# Reading an antibody interface with a WGR domain-containing protein

The starting design is an antibody Fv that sits against the loops and an adjoining helix of a WGR domain-containing protein from Pseudomonadota. All structures and binding effects described here are computed, not measured.

Target sequence: MSHLSQPTSADTPSQPTRFGCLALAYAGKYLPLQVLHSAAGHYIGTRDAEGPVSRESSEYFRSEAAAQQALERGGWSQLPIP

Starting design: VH: QVQLQESGAGLVKPSETLSLTCGVAGGSIRNRFWSWIRQPPGKGLEWIGEIITERSTHYNPSLKSRVTISVDTSKSQFSLKLSSVTAADTAVYYCARVRNSGSDFTALAYWGQGTLVTVSS VL: DIQMTQSPSILSASVGDRVTITCRASQSIENHLAWYQQKPGKAPTLVIYDATNLQSGVPSRFSGTESGTEFTLTISSLQPDDFATYYCQQDYDTFMTFGQGTKLEIK

The predicted pose of the binder on its target:
Amino acid sequence: MSHLSQPTSADTPSQPTRFGCLALAYAGKYLPLQVLHSAAGHYIGTRDAEGPVSRESSEYFRSEAAAQQALERGGWSQLPIP
Amino acid sequence: QVQLQESGAGLVKPSETLSLTCGVAGGSIRNRFWSWIRQPPGKGLEWIGEIITERSTHYNPSLKSRVTISVDTSKSQFSLKLSSVTAADTAVYYCARVRNSGSDFTALAYWGQGTLVTVSS
Amino acid sequence: DIQMTQSPSILSASVGDRVTITCRASQSIENHLAWYQQKPGKAPTLVIYDATNLQSGVPSRFSGTESGTEFTLTISSLQPDDFATYYCQQDYDTFMTFGQGTKLEIK
Repeated sequence: MSHLSQPTSADTPSQPTRFGCLALAYAGKYLPLQVLHSAAGHYIGTRDAEGPVSRESSEYFRSEAAAQQALERGGWSQLPIP
Repeated sequence: QVQLQESGAGLVKPSETLSLTCGVAGGSIRNRFWSWIRQPPGKGLEWIGEIITERSTHYNPSLKSRVTISVDTSKSQFSLKLSSVTAADTAVYYCARVRNSGSDFTALAYWGQGTLVTVSS
Repeated sequence: DIQMTQSPSILSASVGDRVTITCRASQSIENHLAWYQQKPGKAPTLVIYDATNLQSGVPSRFSGTESGTEFTLTISSLQPDDFATYYCQQDYDTFMTFGQGTKLEIK
């Protein structure tokens, strides 16, 4: 019953879904936080159907797993401006 | 191939700051995770922390209050400062880089030869 | 904190023996485990990454396995060059944690 009403496991954090502060402030979009990657490493950010929208974490992480653990456990810092 | 070499003072007085530099040759310093690891004589390995060139750092929680890792891209060097040292900080210090595979940077594939730093009066 | 526990602490063996060193993680780390070899006075060298993958230049007698939170390093036929200390290491989360090491000695 419970898990069928939630997003897929890849998009479901252990805490309530959070949205990107910078995506809202600078793109006007309510988008859920997720792990994304770039040449500099993995980061916590937002995306839409067109692609990446915002970088939200100050940190870059070595792997998708490291970033996902940080997202789920709150082990990351909010980037103050884009 | 990437080559790493540690340098710095081998003797540091208690309460002072340990300062080491790692020179990086044979590869770009940008878009890589650069690590410091230490090993007290006769003991195991302890990860100190890492930096990516863009100023993102992660530190071992047990050392975080005393550690600063920085990078100088113009010199292809990254550095370790460990403040308020005691005899417990005597160790061989290694600089290292993770390997990259696809989008991930995992496992320490490139190591410097290590340098002994002794904390003694 | 993810803790890595190695066993045994010391392993005595003869050239030609098959040896296995075990590393257990305190929680699931998926395949985010590496094995390193270290000889006295030298830096560690990477042997296995991602639990089972052999690093370039490492002899094929080395192999790694993963079962749940238990990981093994096996040397199928021990050579004189293989006497060293071996460390496992996790990099599943932001931090890296090493096991305490296993010294592989000549019997």

Numbering runs sequentially along each chain rather than following an antibody scheme.

Target R62 lies at the centre of the site. It forms a salt bridge with heavy-chain E50, touches heavy-chain F33 and F105, and hydrogen-bonds to the backbone of CDR-L3. Around it, CDR-H2 covers target A40 and E59 to F61, CDR-H3 reaches target H37 and H42, and light-chain Y92 rests on the helix. Each variant is compared with the parent sequence, the best design so far.

## Heavy-chain E50M and light-chain F95H

Can this variant out-bind the starting design?

Prediction: No, it falls far short. Methionine cannot supply the charge with which heavy-chain E50 pairs with target R62, while light-chain F95 only grazes that arginine. The missing salt bridge is the likelier cause, but the variant cannot be placed reliably on the target.

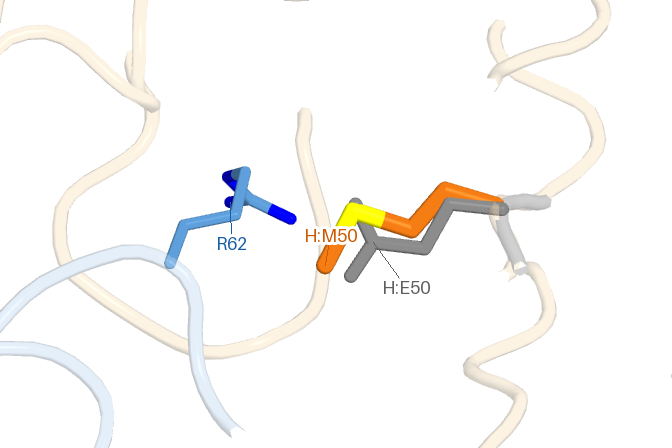
Heavy-chain E50M is overlaid on the parent pose beside target R62, with the old side chain gray, the new one orange and the target blue. Here and below, any dashes link polar atoms that lie close in one sampled model; the text follows the consensus of the predictions, so the two can differ.

## Heavy-chain I52N and light-chain F95Q

Suppose someone swaps in this pair. Would that be an upgrade for binding?

Prediction: Yes, an upgrade. Heavy-chain I52 rests against target A40 and Y60. Asparagine keeps the Y60 contact, and its polar amide suits the A40 backbone, where a hydrogen bond forms. Light-chain Q95 bonds to target R62 through its own backbone. Either mutation may help, and both enter the parent sequence.

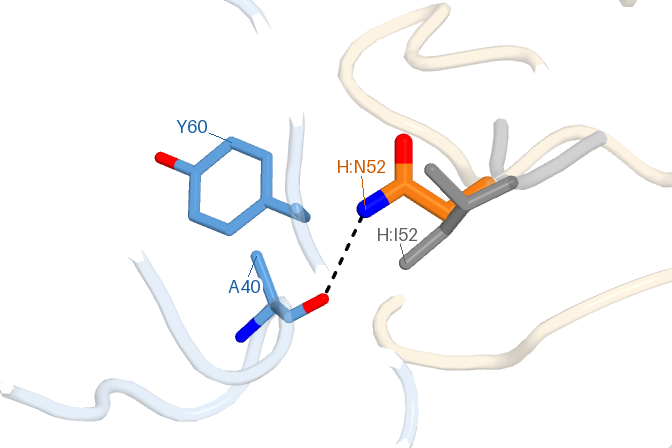
Heavy-chain I52N is shown with target A40 and Y60.

## Heavy-chain N52I and light-chain D91E

What happens to affinity when these mutations are introduced?

Prediction: Affinity falls sharply. Restoring heavy-chain isoleucine removes the hydrogen bond to target A40 and the contact with Y60. The longer light-chain E91 turns a glancing contact with target R62 into a salt bridge, so an added charge pair does not guarantee a gain.

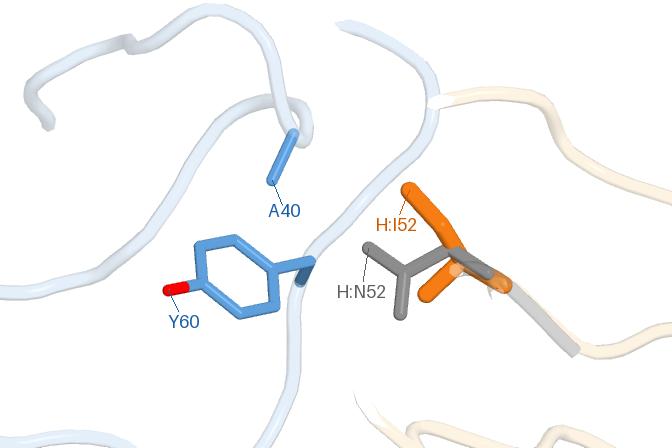
Heavy-chain N52I is shown with target A40 and Y60.

## Heavy-chain D104E and light-chain D91R

With this pair, is binding tightened or loosened?

Prediction: Greatly loosened, by the look of it. No dependable pose emerges. Lengthening heavy-chain D104 may spoil its hydrogen bond to target H42, and light-chain R91 would bring a positive charge close to target R62.

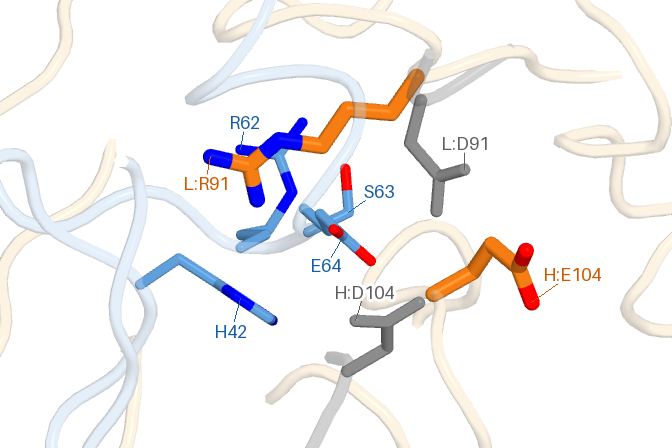
Heavy-chain D104E and light-chain D91R are overlaid on the parent pose near target H42, R62, S63 and E64.

## Heavy-chain E54L/S56R/H58V and light-chain D93E

Can this variant out-bind the parent sequence?

Prediction: No, it trails by a wide margin. The original heavy-chain residues cover target E59 to F61, with S56 bonding to the Y60 backbone, while the light-chain D93 backbone bonds to target R62. Arginine may be too large for the serine's place, though the uncertain pose leaves the cause open.

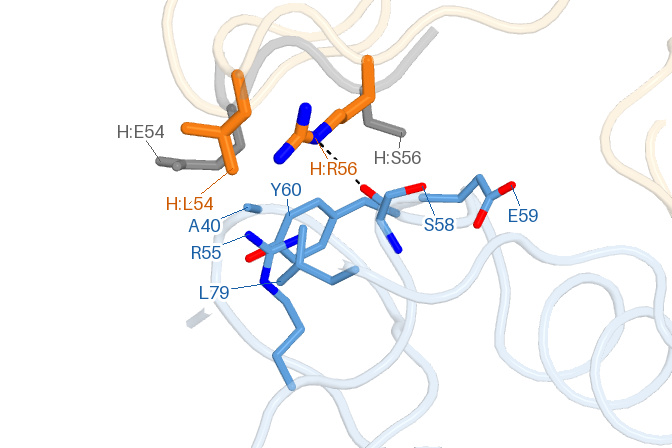
Heavy-chain E54L/S56R is shown with target residues including S58, E59 and Y60.

## Heavy-chain S56Y/D104T

Would swapping in these residues be an upgrade?

Prediction: No, a large downgrade. Heavy-chain Y56 reaches target S58 and hydrogen-bonds to E59, but gives up serine's bond to the Y60 backbone. Heavy-chain T104 still touches target S63 but loses the bond to H42. The new contacts seem a poor exchange for those of the short polar originals.

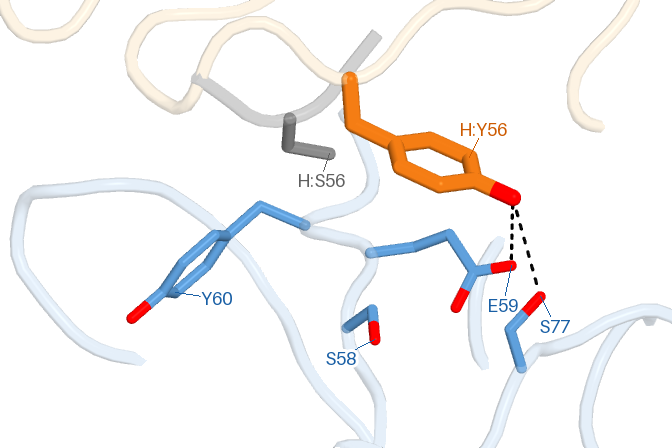
Heavy-chain S56Y is shown with target S58, E59, Y60 and S77.

## Heavy-chain S103Y and light-chain H32F/T94V/Q95F

How does affinity respond to these mutations?

Prediction: Affinity rises. Heavy-chain Y103 keeps serine's contacts with target H37 and H42 and adds S38. Light-chain F32 settles against target S63 and A65, which histidine only brushes. Light-chain V94 preserves threonine's contacts, while the return to F95 loses a backbone bond to target R62. Broader aromatic packing may explain the gain, and the whole set joins the parent sequence.

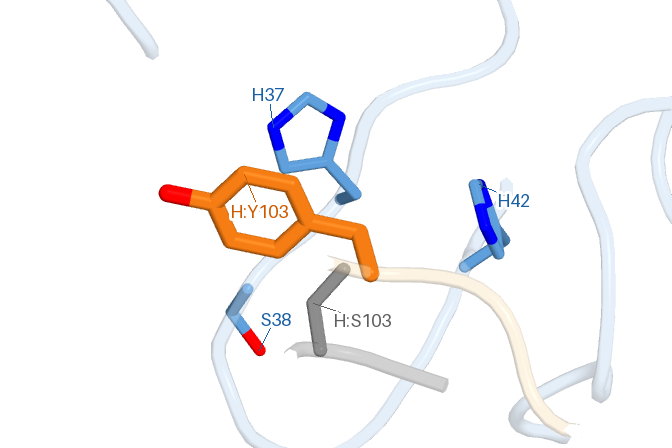
Heavy-chain S103Y is shown with target H37, S38 and H42.

## Heavy-chain N52V and light-chain N31L/D50Y/Y92T

Does this combination tighten or loosen binding?

Prediction: It appears to loosen it greatly. Heavy-chain V52 lacks asparagine's hydrogen bond to target A40. Light-chain T92 merely skims the helix, where tyrosine lies against target A65 and Q69. These losses are plausible causes, since light-chain positions 31 and 50 make no lasting contact before or after.

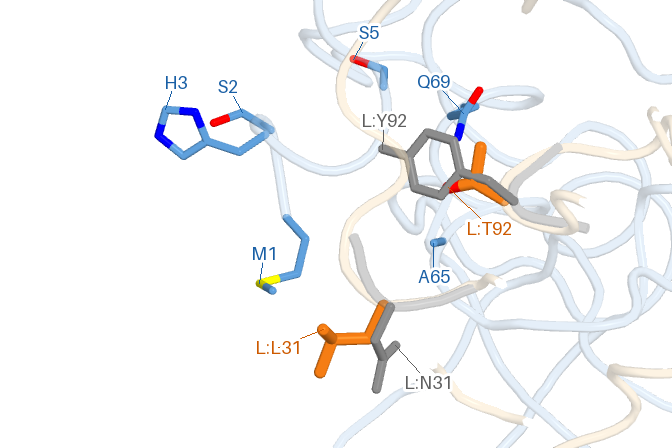
Light-chain N31L/Y92T is shown with target A65, Q69 and residues at the target's N-terminus.

## Heavy-chain F33Y and light-chain F95D

Can this pair bind more tightly than the parent sequence?

Prediction: No, it falls far short. Heavy-chain Y33 gains a hydrogen bond to the target F61 backbone, but both it and heavy-chain N52 lose touch with target Y60. Light-chain D95 loses phenylalanine's faint contact with target R62. The added hydroxyl may disturb a snug fit, or the new charge may be poorly accommodated.

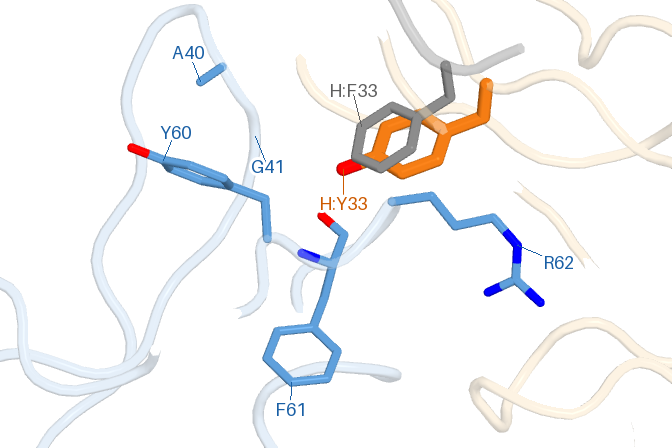
Heavy-chain F33Y is shown with target A40, G41, Y60, F61 and R62.

## Heavy-chain F33M/N52D/F105P/T106L

Suppose these go in together. Is that an upgrade?

Prediction: No, a steep downgrade. The variant has no trustworthy pose. It removes the heavy-chain F33 and F105 rings beside target R62 and puts a charge at position 52, near the target A40 backbone. Proline also lacks a backbone NH, which may break the bond F105 makes to R62. Heavy-chain T106 has no stable contact to lose.

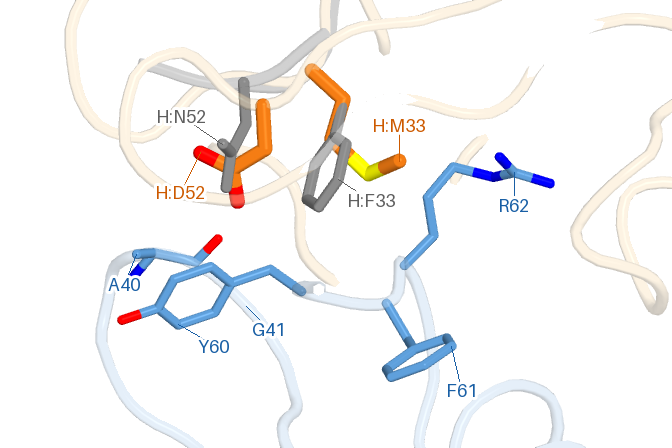
Heavy-chain F33M/N52D is overlaid on the parent pose near target A40, G41, Y60, F61 and R62.

## Heavy-chain N31D/S56T/V98S and light-chain F32E

What happens to affinity with this set?

Prediction: Affinity falls. Heavy-chain D31 adds contact with target A40, and T56 keeps the bond to the target Y60 backbone. However, heavy-chain S98 loses valine's contact with target R62, light-chain E32 largely leaves target S63 and A65, and the unchanged heavy-chain N52 disengages. Replacing hydrophobic side chains with polar ones probably costs useful packing.

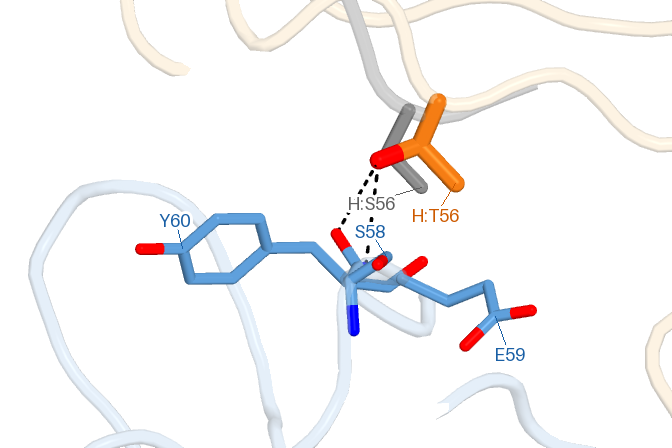
Heavy-chain S56T is shown with target S58, E59 and Y60.

## Heavy-chain N52Y and light-chain F32T

With these mutations, is binding tighter or looser?

Prediction: Much looser, it seems. Heavy-chain Y52 still bonds to the target A40 backbone, but its bulk may displace its neighbours: heavy-chain N31 loses packing against target A39, as do E54 and S56 against target Y60. The small light-chain T32 also gives up phenylalanine's contacts with target S63 and A65.

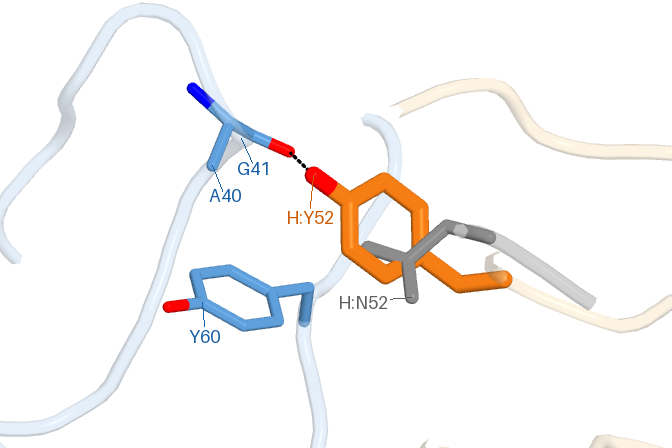
Heavy-chain N52Y is shown with target A40, G41 and Y60.

## Heavy-chain R32N/Y103G

Can this variant out-bind the parent sequence?

Prediction: No, it roughly ties. Heavy-chain G103 loses the ring's packing against target H37 and S38, and its backbone bonds to H37 instead of H42. Heavy-chain position 32 has no persistent contact either way. The ring may therefore be dispensable, but the parent sequence stays unchanged.

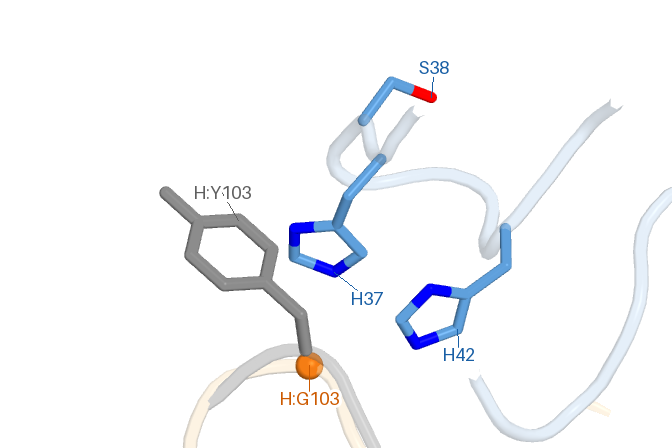
Heavy-chain Y103G is shown with target H37, S38 and H42.

## Heavy-chain S56R/D104E and light-chain E30M/Y92L

Would these swaps upgrade binding?

Prediction: No, they are a major downgrade. Longer side chains may disrupt the bonds from heavy-chain S56 to target Y60 and from heavy-chain D104 to target H42. Light-chain Y92L removes a ring from the helix surface, whereas E30 has no regular target partner. Without a reliable pose, these explanations remain tentative.

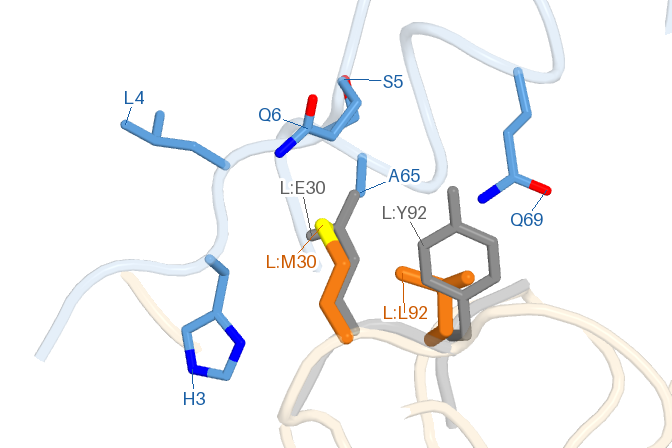
Light-chain E30M/Y92L is overlaid on the parent pose with target H3 to Q6, A65 and Q69.

## Heavy-chain R32H/Y103D

What happens to affinity when this pair is introduced?

Prediction: Affinity rises. Heavy-chain D103 gives up tyrosine's packing, but its backbone bonds to both target H37 and H42. Neighbouring D104 regains contact with target S63 and a bond to the E64 backbone, suggesting a better-seated loop. Heavy-chain H32, like the arginine before it, makes no steady contact but could act indirectly. Both mutations are kept.

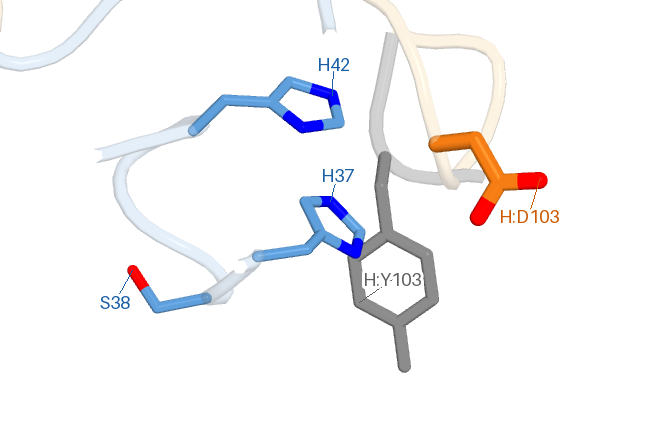
Heavy-chain Y103D is shown with target H37, S38 and H42.

## The final design and what the target favors

The best design carries heavy-chain R32H/I52N/S103D and light-chain H32F/T94V. It is predicted to bind far better than the start, with a confidently modelled interface.

Final design: VH: QVQLQESGAGLVKPSETLSLTCGVAGGSIRNHFWSWIRQPPGKGLEWIGEINTERSTHYNPSLKSRVTISVDTSKSQFSLKLSSVTAADTAVYYCARVRNSGDDFTALAYWGQGTLVTVSS VL: DIQMTQSPSILSASVGDRVTITCRASQSIENFLAWYQQKPGKAPTLVIYDATNLQSGVPSRFSGTESGTEFTLTISSLQPDDFATYYCQQDYDVFMTFGQGTKLEIK

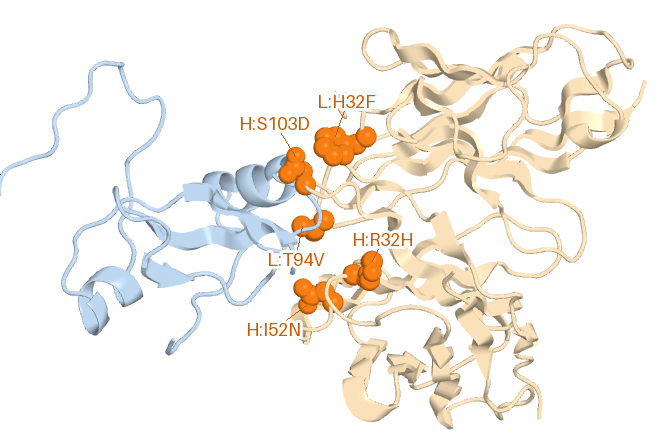
The final complex shows the target in pale blue and the binder in pale orange, with side chains that differ from the start as orange spheres.

Because the mutations come in groups, preferences at single positions are inferences. The predictions favor surrounding target R62 with an acid at heavy-chain 50, phenylalanines at heavy-chain 33 and 105, and the CDR-L3 backbone. They favor compact hydrogen-bonding side chains at heavy-chain N52, S56 and D104, facing the target's A40 backbone, Y60 backbone and H42 respectively. Heavy-chain 103 tolerates variety and seems to work mainly through its backbone, with aspartate in the best design. Along the target helix, aromatic light-chain F32 and Y92 are preferred.

The predictions disfavor removing the acid beside target R62 or adding positive charge there, putting bulky residues at heavy-chain 52 or 56, replacing heavy-chain D104, and trading the light-chain rings against the helix for smaller or charged side chains.